Interviewer: The target is a cystatin domain-containing protein from Novosphingobium piscinae, with this sequence: MPAPPPAAAPVPAAPLVGGFSPVRRGAPELGPVVKAAVAHLTPARHARARLLMAERQVVAGSHYRLLLKLRDGSVWRVMVWQRLDRSLQITEAVRTLS

The starting design is a 94-residue minibinder: GKASFLKFLDGFLKKGRKILERAEKAFKKAKGSKKDRARMRRKIKNFRDMLKVLELLRKKVKKLKDEKEVRAFIRENGHFTPEVIERNLRRALQ

How does it sit on the target?

Designer: Every structure and binding effect described here is computed, not measured. The helical binder lies across the target's strands. From its second helix, Asn46 and Asp49 engage target Arg50, while Val53 rests on target Leu52. Binder Leu56, Leu57, Phe73 and Phe80 gather around target Leu97. His79, in a binder loop, lies against target Met53 and Leu67 and hydrogen bonds to Glu55 and the Arg65 backbone.

Interviewer: What does L56S do?

Designer: It is predicted to be harmful. Binder Leu56 leans on target Leu97, and with serine there the binder has no reliable placement. A small polar side chain probably cannot replace that hydrophobic contact.

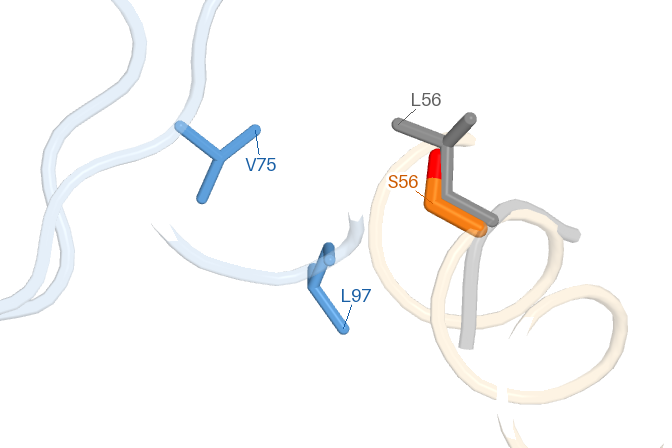
L56S near target Val75 and Leu97, with the old side chain gray, the new one orange and target residues blue. Dashes in these pictures mark polar contacts in a single prediction; only those that persist from model to model count as bonds in the text.

Interviewer: And H79M, in the loop?

Designer: This is a large predicted gain, and it becomes the running best. Methionine gives up histidine's hydrogen bonds, stays against target Met53, Arg65 and Leu66, and reaches Arg77. The binder shifts, bringing its Met50 onto target Met53 and its Asp49 onto target Leu52, while losing polar links to Arg50 and Lys69. A flexible nonpolar chain may fit better between Met53 and the arginines' hydrocarbon stems.

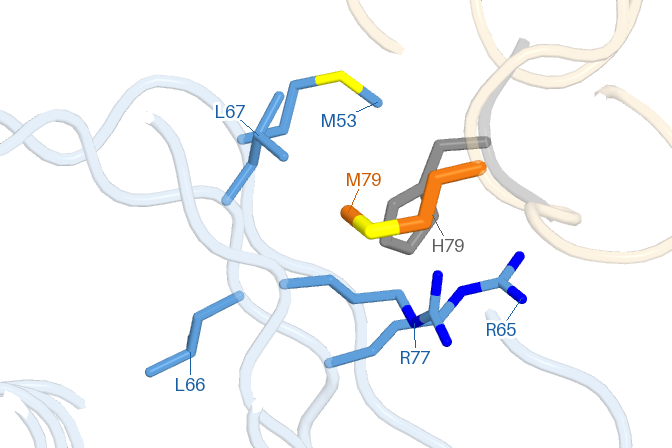
H79M among target Met53, Arg65, Leu66, Leu67 and Arg77.

Interviewer: What about P82I with A92L?

Designer: That variant is expected to be a much weaker binder, and no dependable pose emerges. Both positions are in the fourth helix, where Pro82 has no lasting target contact and Ala92 only grazes target Arg25. Those contacts don't explain the loss, and neither substitution can be blamed alone.

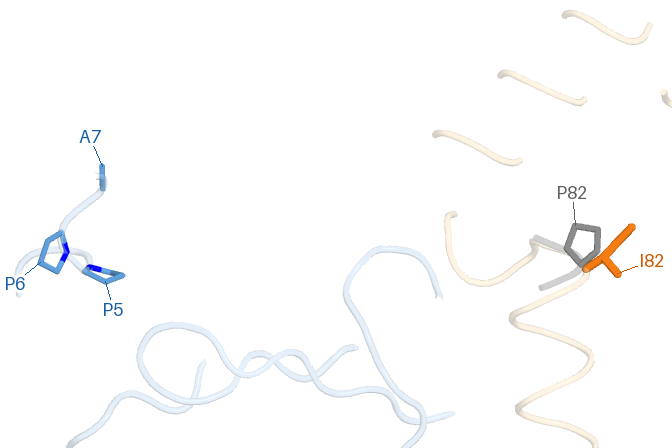
P82I with target Pro5, Pro6 and Ala7.

Interviewer: How does F80T fare?

Designer: It is predicted to be very harmful. Phe80, in the binder's loop, spans target Leu67, Thr96 and Leu97. Threonine leaves the binder's placement uncertain, probably because it is too short and polar to cover the patch under the ring.

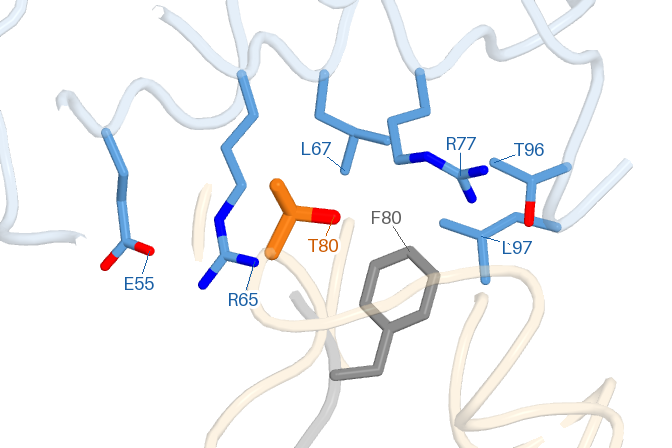
F80T beside target Leu67, Thr96 and Leu97.

Interviewer: Suppose F47W and R87K come together?

Designer: The pair gives a predicted loss. In the fourth helix, binder Arg87 forms a salt bridge with target Glu55, hydrogen bonds to the Phe20 backbone and touches Pro22. Lysine keeps only the Pro22 contact. In the second helix, tryptophan loses Phe47's faint touch on target Arg25. Arginine's branched head may be what is missed, though the effects aren't separated.

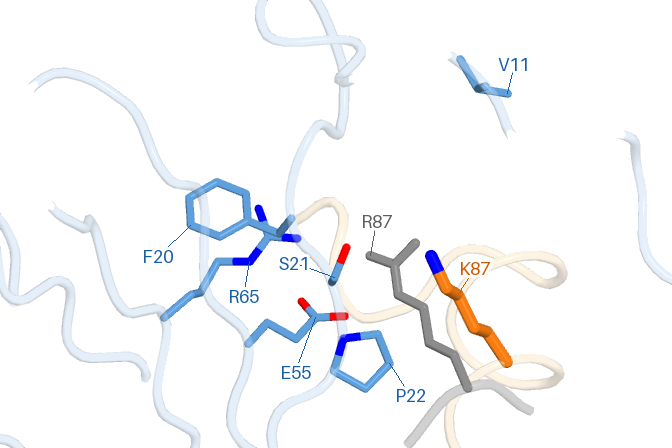
R87K near target Phe20, Pro22 and Glu55.

Interviewer: And next door, N88L?

Designer: A much weaker binder is expected. Binder Asn88 sits against target Pro22 and Met53 and hydrogen bonds to Glu55, whereas leucine retains only Met53. The pose moves, and binder Arg87 loses its links to Phe20 and Glu55. The amide seems to support a polar network that leucine cannot join.

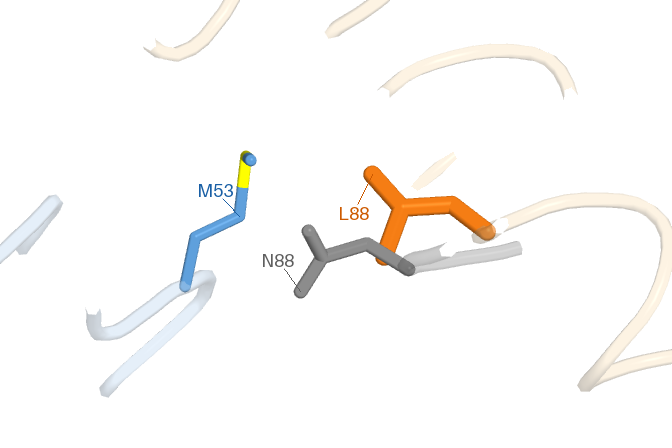
N88L beside target Met53.

Interviewer: What happens with L56V plus E83G?

Designer: They bring a large predicted loss. Valine still reaches target Leu97, but the binder shifts and its Val53 leaves target Leu52. Position 83 has no steady target contact before or after. The shorter valine could alter the seating, or glycine could loosen the fourth helix.

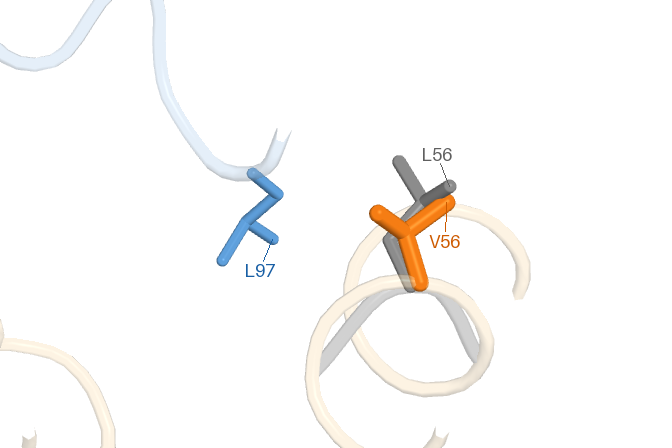
L56V beside target Leu97.

Interviewer: What about E83M alone?

Designer: It is predicted to be harmful. Neither side chain holds on to the target, yet the pose changes and binder Lys60 comes away from target Leu97. The contacts at position 83 offer no explanation.

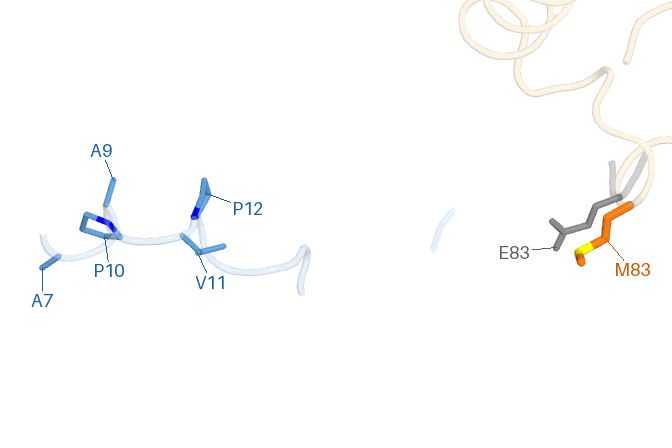
E83M with target Ala9, Pro10, Val11 and Pro12.

Interviewer: What does K52E do in the second helix?

Designer: It is predicted to be helpful, and joins H79M in the running best. Binder Lys52 puts a positive charge close to target Arg50. Glutamate instead forms salt bridges with Arg50 and Lys69, so the likely benefit is repulsion turned into attraction.

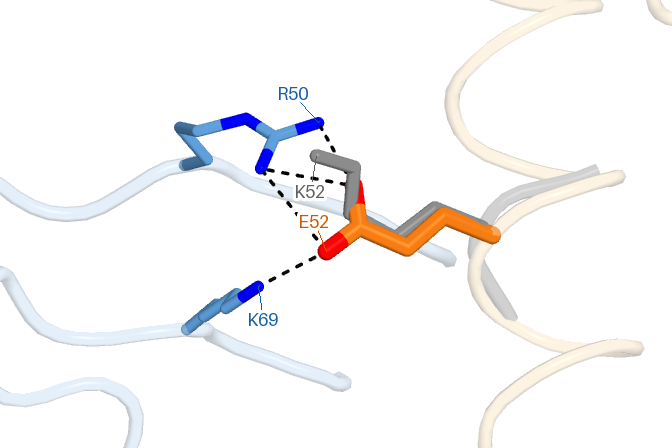
K52E with target Arg50 and Lys69.

Interviewer: And R87A on that background?

Designer: The variant is expected to be a weaker binder. Alanine merely brushes target Pro22 and cannot make arginine's bonds to Phe20 and Glu55. Binder Asn88 also loses its hydrogen bond to Glu55, suggesting that these neighbours steady each other.

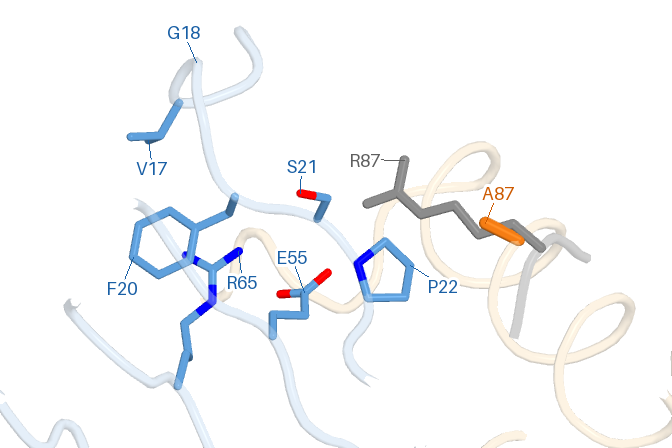
R87A near target Phe20, Pro22, Glu55 and Arg65.

Interviewer: How about L56Y?

Designer: The predicted loss is large. Where leucine fits against target Leu97, tyrosine leaves the binder without a convincing pose. Its ring may be too bulky. Taken with serine, this suggests the site wants a hydrophobic side chain of moderate size.

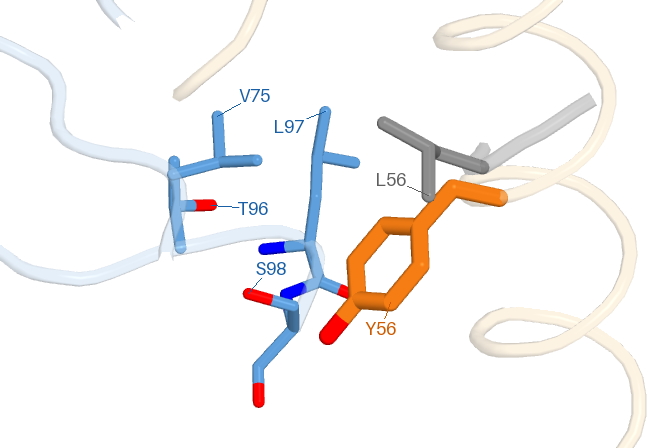
L56Y near target Val75, Thr96, Leu97 and Ser98.

Interviewer: What comes of R87E?

Designer: That reversal is predicted to be harmful. Binder Arg87 sits near the like charge of target Arg65, but glutamate gains no salt bridge there. It keeps the Pro22 contact and forfeits the bonds to Glu55 and Phe20, which apparently matter more than any relief from repulsion.

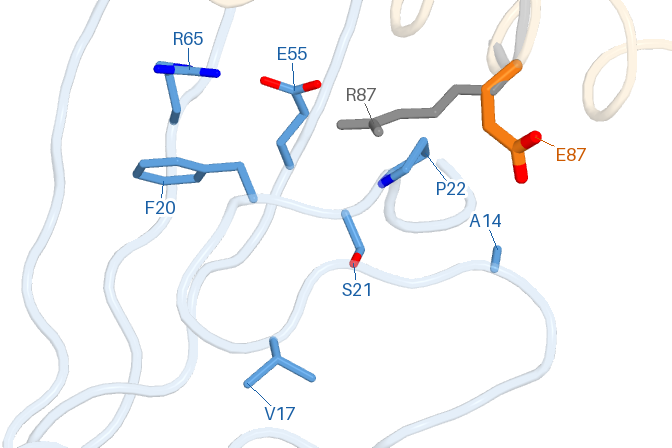
R87E with target Phe20, Pro22, Glu55 and Arg65.

Interviewer: And K60D together with M79W?

Designer: This variant is expected to be a far weaker binder. Asp60, in the second helix, adds a hydrogen bond to the target's Leu97 backbone, and Trp79 picks up target Glu55 and Leu67 while leaving Arg77. However, binder Asn77 and Phe80 lose their contacts with target Thr96, and Arg87 its bond to target Phe20. The large ring may disturb the loop, though Asp60 could contribute.

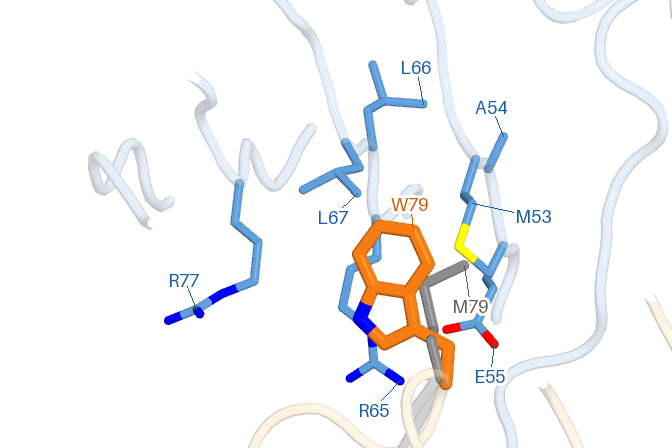
M79W among target Met53, Glu55, Arg65, Leu67 and Arg77.

Interviewer: What about K60R with R75F?

Designer: The pair is predicted to be harmless, but offers no clear gain and isn't carried forward. Arg60 touches target Leu97 more lightly than lysine does, and binder Phe80 slips off target Thr96. Position 75, in the third helix, makes no sustained target contact either way. Both sites look peripheral.

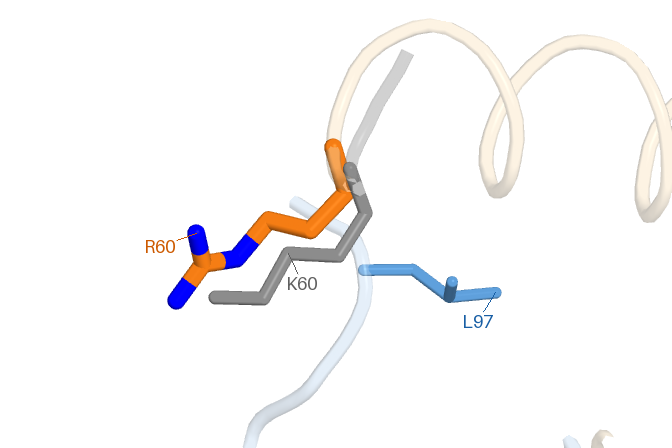
K60R beside target Leu97.

Interviewer: How do M79G and V84E fare together?

Designer: They are predicted to be very harmful, with no trustworthy pose. Glycine removes the side chain lying on target Met53, Arg65, Leu66 and Arg77. Glutamate adds charge where binder Val84 skims target Met53, Glu55 and Arg65. Lost packing, repulsion from Glu55 or both could be responsible.

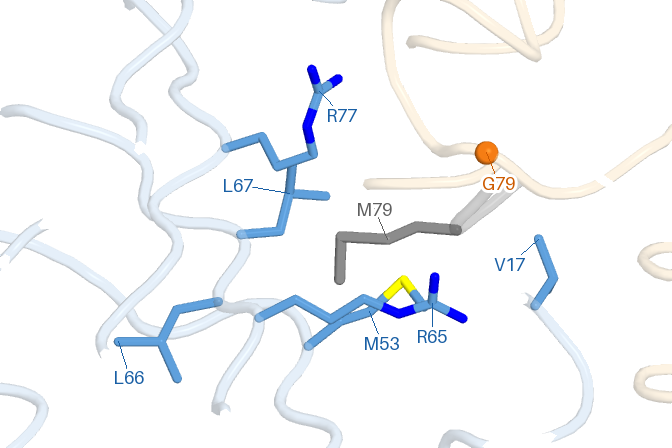
M79G near target Met53, Arg65, Leu66 and Arg77.

Interviewer: And M79H, restoring the original residue?

Designer: It gives a large predicted loss. Histidine touches target Met53, Glu55 and Arg65 but misses Leu66 and Arg77. The binder moves, and its Arg87 loses target Phe20 and Pro22. Methionine's nonpolar reach thus seems preferable whether or not Glu52 is present.

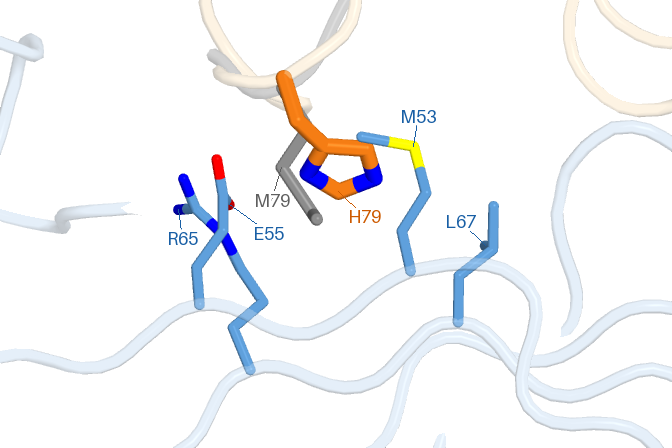
M79H among target Met53, Glu55, Arg65 and Leu67.

Interviewer: What does V53N do?

Designer: The result is expected to be a much weaker binder. Val53, in the second helix, nestles against target Leu52, Met53 and Leu67, and with asparagine no settled placement appears. Burying an amide among those nonpolar side chains probably costs hydrogen bonds to water without replacing them.

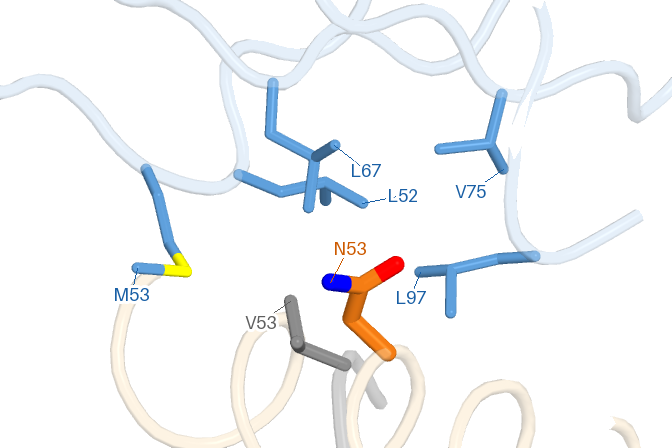
V53N beside target Leu52, Met53 and Leu67.

Interviewer: And D49N with G78N?

Designer: Together they give a predicted gain, and both are kept. Binder Asn49 trades aspartate's salt bridges with target Arg25 and Arg50 for a hydrogen bond to the Leu51 backbone, while staying on Leu52. In the loop, Asn78 hydrogen bonds to target Arg65, which glycine hardly reaches. Binder Arg91 also gains a bond to the target's Pro22 backbone, though Val53 leaves target Met53 and Lys60 leaves target Leu97. The new bonds plausibly outweigh the losses, but neither substitution can take sole credit.

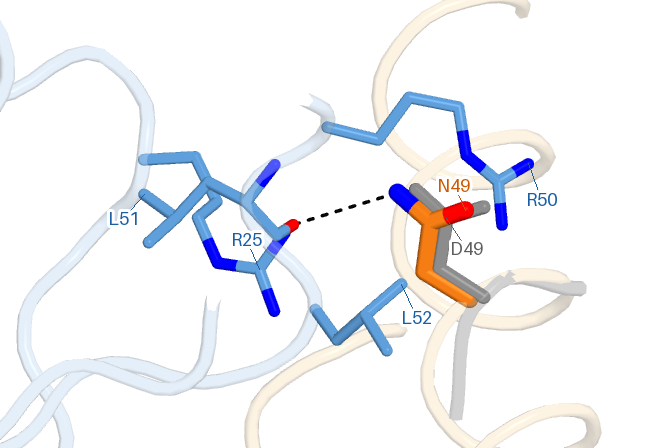
D49N with target Arg25, Arg50, Leu51 and Leu52.

Interviewer: Which design is best overall?

Designer: The one carrying D49N, K52E, G78N and H79M. It is expected to be a much stronger binder than the start, and its interface is modelled with confidence. Its sequence is: GKASFLKFLDGFLKKGRKILERAEKAFKKAKGSKKDRARMRRKIKNFRNMLEVLELLRKKVKKLKDEKEVRAFIRENNMFTPEVIERNLRRALQ

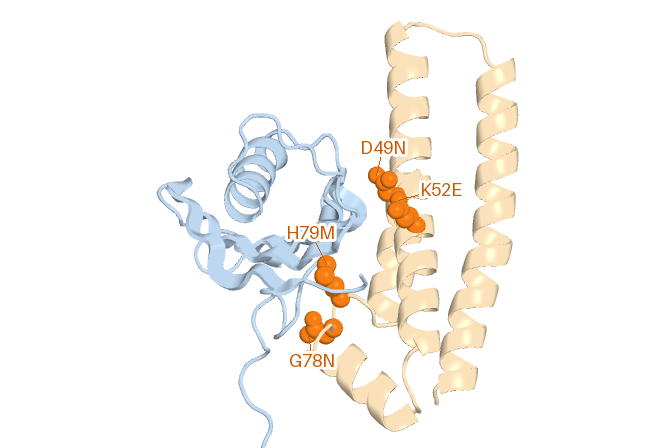
The whole final complex, with the target pale blue, the binder pale orange and side chains that differ from the start as orange spheres.

Interviewer: So what does this target want from a binder?

Designer: The predictions favor a closely fitted hydrophobic centre. Binder Val53 covers target Leu52 and Leu67, binder Leu56 and Phe80 meet target Leu97, and a flexible methionine at 79 lies among target Met53, Arg65 and Arg77.

Around that centre they favor matched polar groups: glutamate at 52 facing target Arg50 and Lys69, and arginine at 87 with asparagine at 88 holding target Glu55. Asparagines at 49 and 78, taken as a pair, are also favored, bonding to the target's Leu51 backbone and Arg65.

They argue against small polar residues at 53, 56 or 80, tyrosine at 56, histidine at 79, and replacements at 87 or 88 that give up the bonds to target Glu55.